Q: A phenylalanine lies among the many charged helical residues at this site on the target, ribonuclease VapC from Alphaproteobacteria. The binder is a nanobody, numbered sequentially along its chain.

Target: MVIDGSAIVAFLRGDAHAERIEALLDDSPACHISAVTMVECRALLLARFGEEMLREFEKLVERAGIIIRPFDRVQSALAFNAYRRFGRGCGHPAQLSLTDCAAYALARSLDVPLLYTGQDFALTDVEPALV

Starting nanobody: EVQLVESGGGLVQAGGFLRLSCELRGSSFRFYSSAWFRQAPGKEREFVAGMGLFGDSVEFVKGRFTISRDNAKSTVYLQMSSLKPEDTAIYFCARWYGVLGLSKEENYAYWGRGTQVTVSS

The predicted pose of the binder on its target:
Amino acid sequence: MVIDGSAIVAFLRGDAHAERIEALLDDSPACHISAVTMVECRALLLARFGEEMLREFEKLVERAGIIIRPFDRVQSALAFNAYRRFGRGCGHPAQLSLTDCAAYALARSLDVPLLYTGQDFALTDVEPALV
Amino acid sequence: EVQLVESGGGLVQAGGFLRLSCELRGSSFRFYSSAWFRQAPGKEREFVAGMGLFGDSVEFVKGRFTISRDNAKSTVYLQMSSLKPEDTAIYFCARWYGVLGLSKEENYAYWGRGTQVTVSS
């Protein structure tokens, strides 16, 4: 599965989804994260919660064996197509950001579900990992 | 049903040692935060020691007490040394999934029923 930043924040904050997210991390044969999502998470966690939360995020990626995937030409095309269909300002209720589209693009390029929380991706055609 | 079961409490002489155990039953998790709290008669429950999601981030109030875990047994331990009469309390274990606020009891989702520790002078 591919992991979106929304699931990372939910897990590290210990919110209502955290138990189910942990079970998925434990059961999945391979977990992937976009390099674009990595910089988004690092920046967000540092700014909102400080260095301690950032260190815990780095440990999560290492200890859960999460594979950081480069953002390549194929993903660039998939991300733009997702932005055109579901992006902020396109008239679609999903209102995906560019970094959301990078997570979407990785999930589509690998043909696997996306692990996310919240409403935005639910309004797209991506397969959810958290049901 | 998820259940935390404390054990290892009892009566001990001042200066003695105890190891408390907290076993998770009904489920097994690889990543969880855990803590020990205690409550003496007539007092509020207070934080004793906590351990973050990966077992390497620890917080404690007293250097005489150490927290550890064995993931194969789904068990968290509190090793108590140089015990004093003021350590007399009911000791509770707790578990949660978040990483910040290990000392905040309101963050913990699962609680044990407690084990009595009595330290005689």

How do they meet?

A: That phenylalanine, target F11, touches binder F31 in CDR1 and L53 in CDR2, while CDR3 reaches the loop at target G14 and nearby helices. All structures and effects here are computed, with none measured by experiment. Each candidate is compared with the reference, the best design so far.

Q: What does F31P do in CDR1?

A: It is expected to reduce affinity sharply. Binder F31 rests against target F11, R63 and A64, and its backbone hydrogen-bonds to target E22. Proline has neither an aromatic ring nor a backbone NH, so it may undermine both interactions, although the candidate cannot be placed reliably.

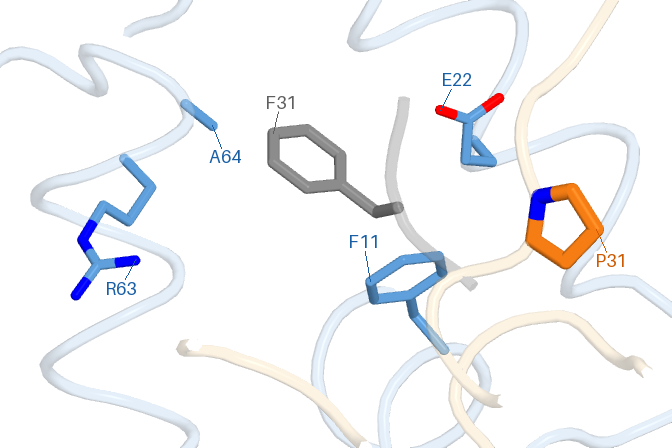
F31P is overlaid on the reference pose, with the old side chain gray, the new one orange, and target F11, E22, R63 and A64 blue. Here and below, any dashes link polar atoms that lie close in one sampled model; the description keeps to bonds found in a majority of the models.

Q: What about F31N, S57F and Y97N, one in each CDR?

A: The modelled interface deteriorates badly, leaving no trustworthy pose. In the reference, binder S57 hydrogen-bonds to target E56, and binder Y97 lies along target A18, E19 and E22. Shrinking both F31 and Y97 probably sacrifices packing, but the three effects cannot be separated.

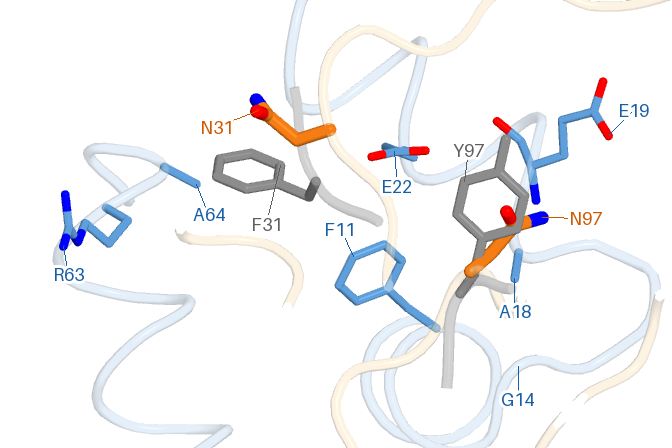
Y97N and F31N are shown with target F11, A18, E19, E22 and R63.

Q: And R30Y in CDR1?

A: It is predicted to be very harmful. Binder R30 touches target D26 and makes a backbone hydrogen bond to target E22. The tyrosine's placement is uncertain, but this acidic patch plausibly prefers a positive side chain.

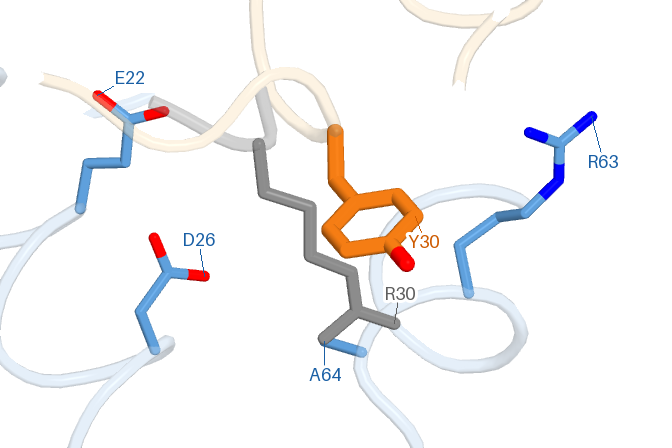
R30Y is shown with target E22, D26, R63 and A64.

Q: How do F31W and, in CDR2, F54W fare?

A: The pair is predicted to be harmless but no better, so the reference stays. Binder W31 touches target E22, L25 and A64, giving up F11, R63 and the backbone hydrogen bond. Binder W54 keeps the phenylalanine's packing against target K59, L60 and R63, and now hydrogen-bonds to target E56. Binder D56 stops packing against target K59. Gains and losses may roughly cancel.

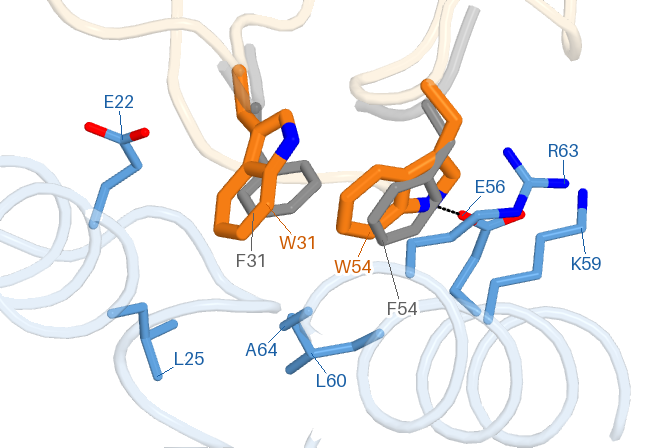
F31W and F54W are shown with target E22, L25, E56, K59, L60, R63 and A64.

Q: What of F31Y with D56E in CDR2?

A: Expected affinity falls steeply, and no dependable pose emerges. Binder D56 forms salt bridges with target K59 and R63. Glutamate keeps the charge but may overreach, while tyrosine's hydroxyl may fit poorly beside target F11. Either could be responsible.

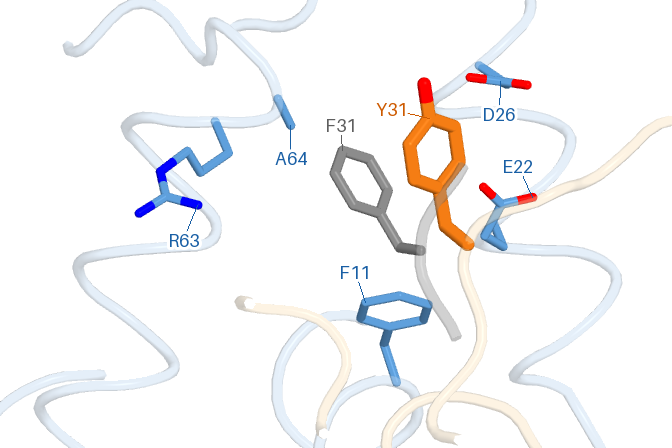
F31Y is overlaid on the reference pose beside target F11, E22, R63 and A64.

Q: Suppose Y32F in CDR1 joins Y97R and G98V in CDR3?

A: This is predicted to be harmful. Binder Y32 has no stable target contact, and G98 only grazes target F11 through G14. Losing the Y97 ring from the target helix is a plausible cause, but the new geometry is too uncertain to tell.

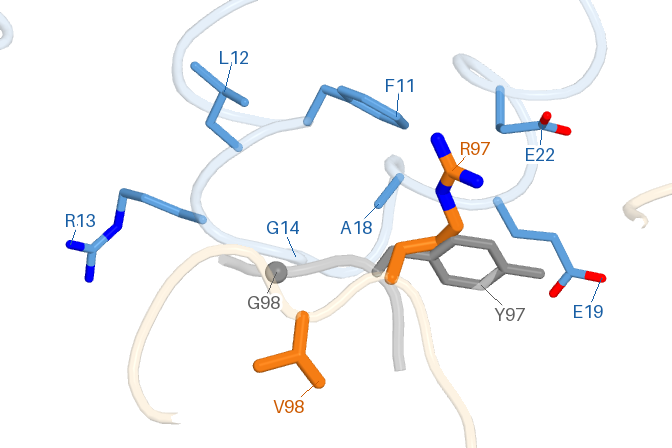
Y97R and G98V are overlaid on the reference pose near target F11 through G14, A18, E19 and E22.

Q: What happens with F31M, D56E and G98N?

A: The modelled interface deteriorates severely. The mutations remove the ring beside target F11, lengthen the acid facing target K59 and R63, and add a polar group near target G14. Without a credible pose, none can be singled out.

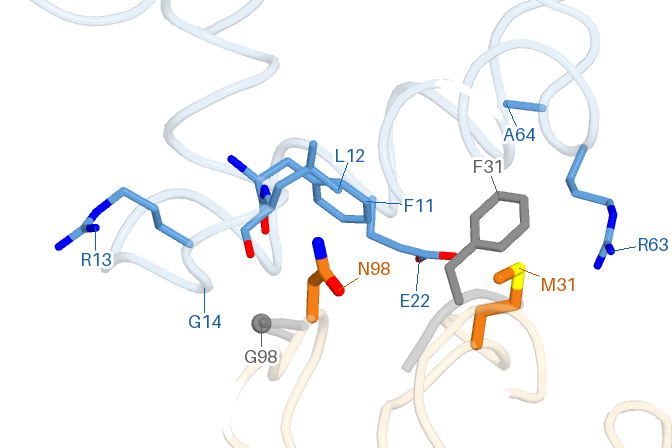
F31M and G98N are overlaid on the reference pose near target F11 through G14, E22 and R63.

Q: And F54H with Y97K and L100Y?

A: They are expected to reduce affinity greatly, and the binder's position becomes unclear. In the reference, CDR3 residue L100 nestles against target F49, E52 and M53. All three mutations make a packing side chain more polar, which may weaken several hydrophobic contacts at once.

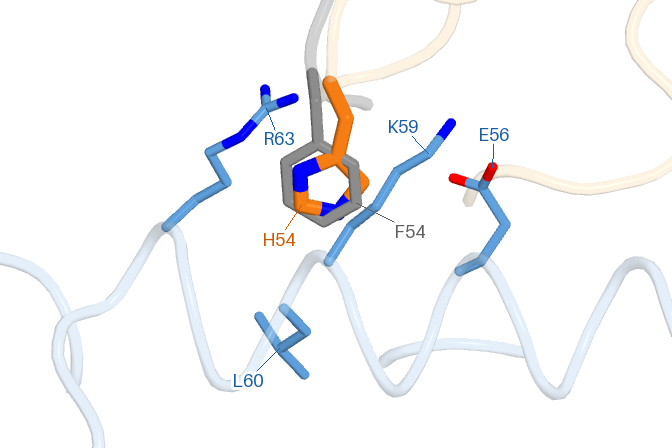
F54H is overlaid on the reference pose beside target E56, K59, L60 and R63.

Q: What does V58T do in CDR2?

A: It is predicted to be helpful, and this candidate becomes the reference. Neither valine nor the similarly shaped, more polar threonine steadily touches the target, and binder D56 loses its packing against target K59. The contacts do not explain the gain.

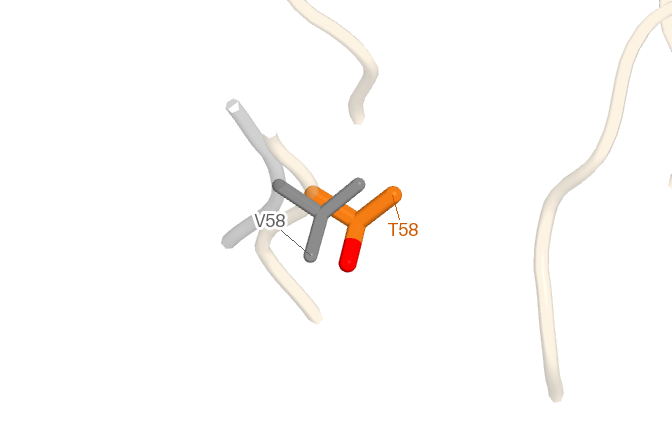
V58T is shown with no target residue near enough to draw.

Q: On that background, how about F29W in CDR1 with Y97S?

A: The modelled interface deteriorates. Binder F29 touches target E19, E22 and A23, whereas tryptophan keeps only the glutamates. Binder Y97 covers target F11, A18, E19 and E22, whereas serine merely brushes G14. That lost coverage seems the likelier cause, though it is not isolated.

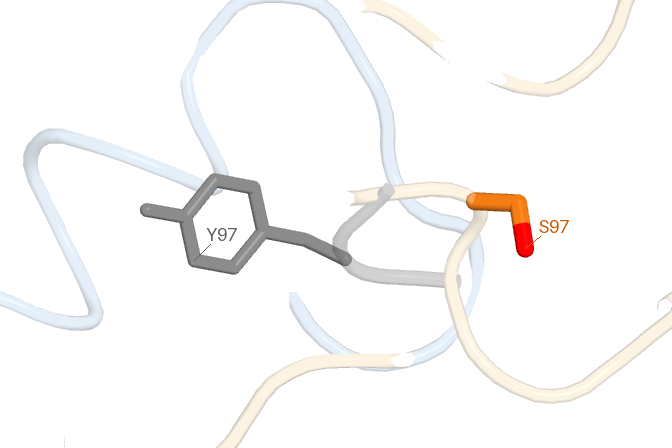
Y97S is shown with the reference binder overlaid on the candidate's pose.

Q: What about F54L with Y97H?

A: The pair is predicted to be highly harmful, with no reliable pose. Leucine offers less surface than phenylalanine to the target helix around L60, and histidine is smaller than the tyrosine beside target F11. Either site may need a larger ring.

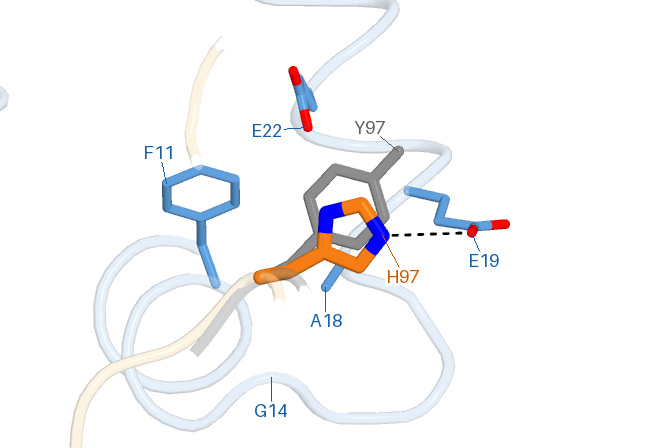
Y97H is shown with target F11, G14, A18, E19 and E22.

Q: And L53M alone, in CDR2?

A: It is expected to reduce affinity. Leucine only skims target F11 and L12 in this reference; methionine presses against both and adds a backbone hydrogen bond to target E56. Binder F31 also reaches target L60. However, binder D56 loses its salt bridge to target R63, which may outweigh those additions.

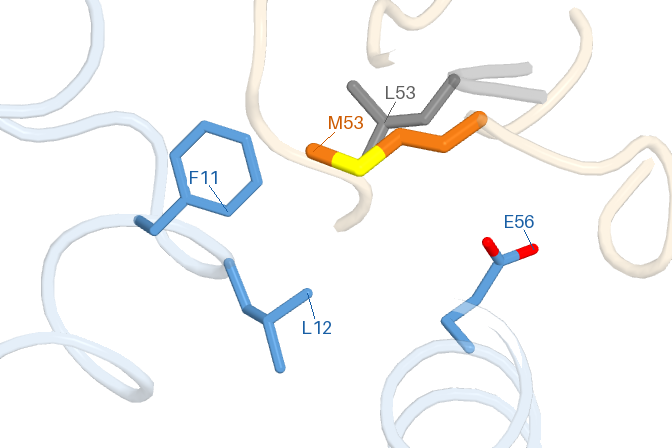
L53M is shown with target F11, L12 and E56.

Q: What if L53M comes with G98V and, in CDR1, S34A?

A: The modelled interface improves greatly, and all three enter the reference. Binder M53 settles against target F11, and binder Y97 gains a hydrogen bond to target E22, although binder V99 loses its backbone bond to target L12. Position 34 has no steady target contact before or after, and V98 gives up glycine's light touches. Since L53M alone is unfavorable, one or both partners seem necessary, perhaps to reshape the loops. G98V also appears in an earlier losing candidate, so its company may matter.

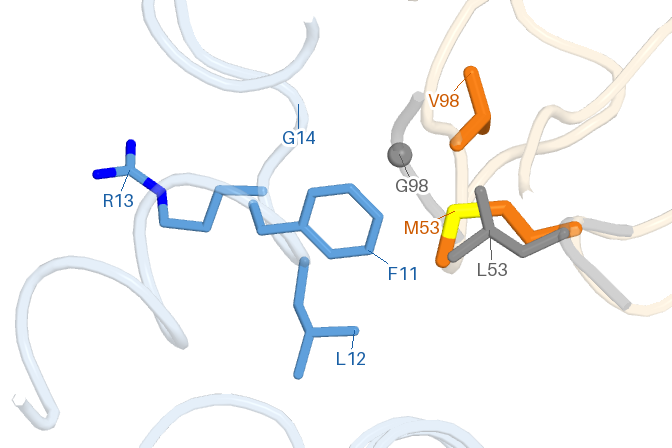
L53M and G98V are shown with target F11, L12, R13 and G14.

Q: How does F29Y fare with A109K in CDR3?

A: The pair is expected to enhance affinity, and both are carried forward. Binder F29 touches only target E19 and E22 in this reference, and tyrosine adds A23. Binder A109 has no stable contact, while lysine just reaches target E19. Broader packing, charge attraction or both could contribute.

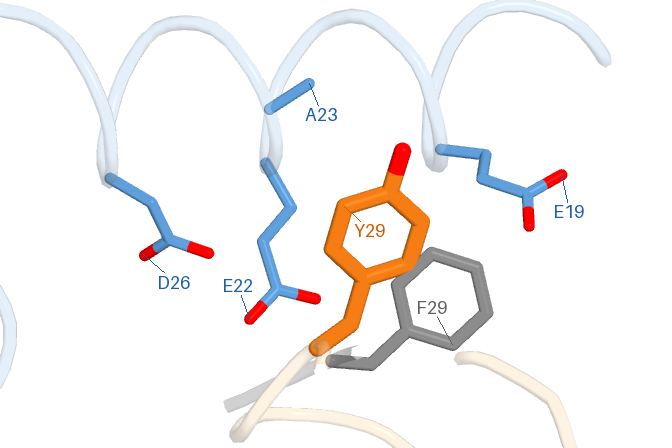
F29Y is shown with target E19, E22, A23 and D26.

Q: And R30Y together with L100Y?

A: This is predicted to be strongly harmful. Binder R30 has a salt bridge to target D26 and a backbone bond to E22, while binder L100 leans on target E52 and M53. Neither tyrosine holds a steady contact, and binder D56 loses its bridge to target R63. The result agrees with R30Y alone, leaving the share of L100Y unknown.

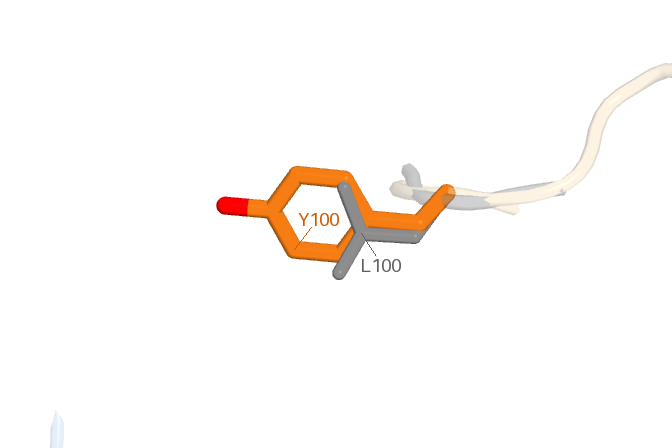
L100Y is shown with the reference binder overlaid on the candidate's pose.

Q: Which design comes out best overall?

A: The one carrying F29Y, S34A, L53M, V58T, G98V and A109K. Its interface is confidently modelled and predicted to be far better than the starting one.

Final nanobody: EVQLVESGGGLVQAGGFLRLSCELRGSSYRFYSAAWFRQAPGKEREFVAGMGMFGDSTEFVKGRFTISRDNAKSTVYLQMSSLKPEDTAIYFCARWYVVLGLSKEENYKYWGRGTQVTVSS

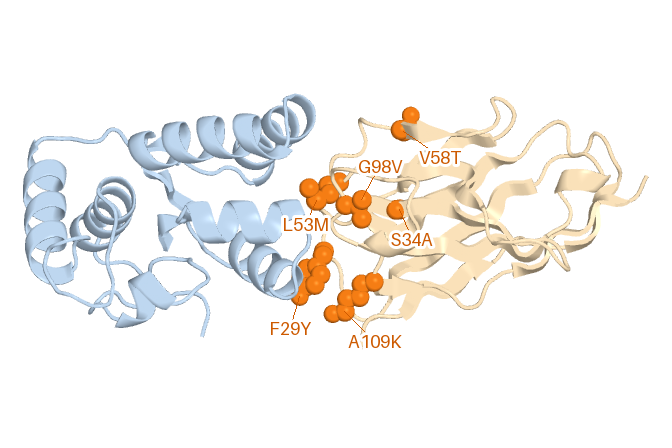
The final complex shows the target in pale blue and the binder in pale orange, with mutated side chains as orange spheres.

Q: What does this target want from a binder?

A: The predictions favor large aromatics at binder positions 31 and 97, around target F11 and E22, and at binder 54, against target K59, L60 and R63. They favor complementary charges, with binder R30 facing target D26 and binder D56 facing target K59 and R63. In the best model, binder W96 and Y110 hydrogen-bond to target G14 and E19, binder Y29 reaches target A23, and the binder's aliphatic V99 and L100 cover target M53.

They disfavor proline at binder 31, tyrosine at 30, and combinations that shrink the central aromatics or make them more polar. The predicted gains come from keeping that core and changing its surroundings, where a mutation that is harmful alone can still belong to a helpful combination.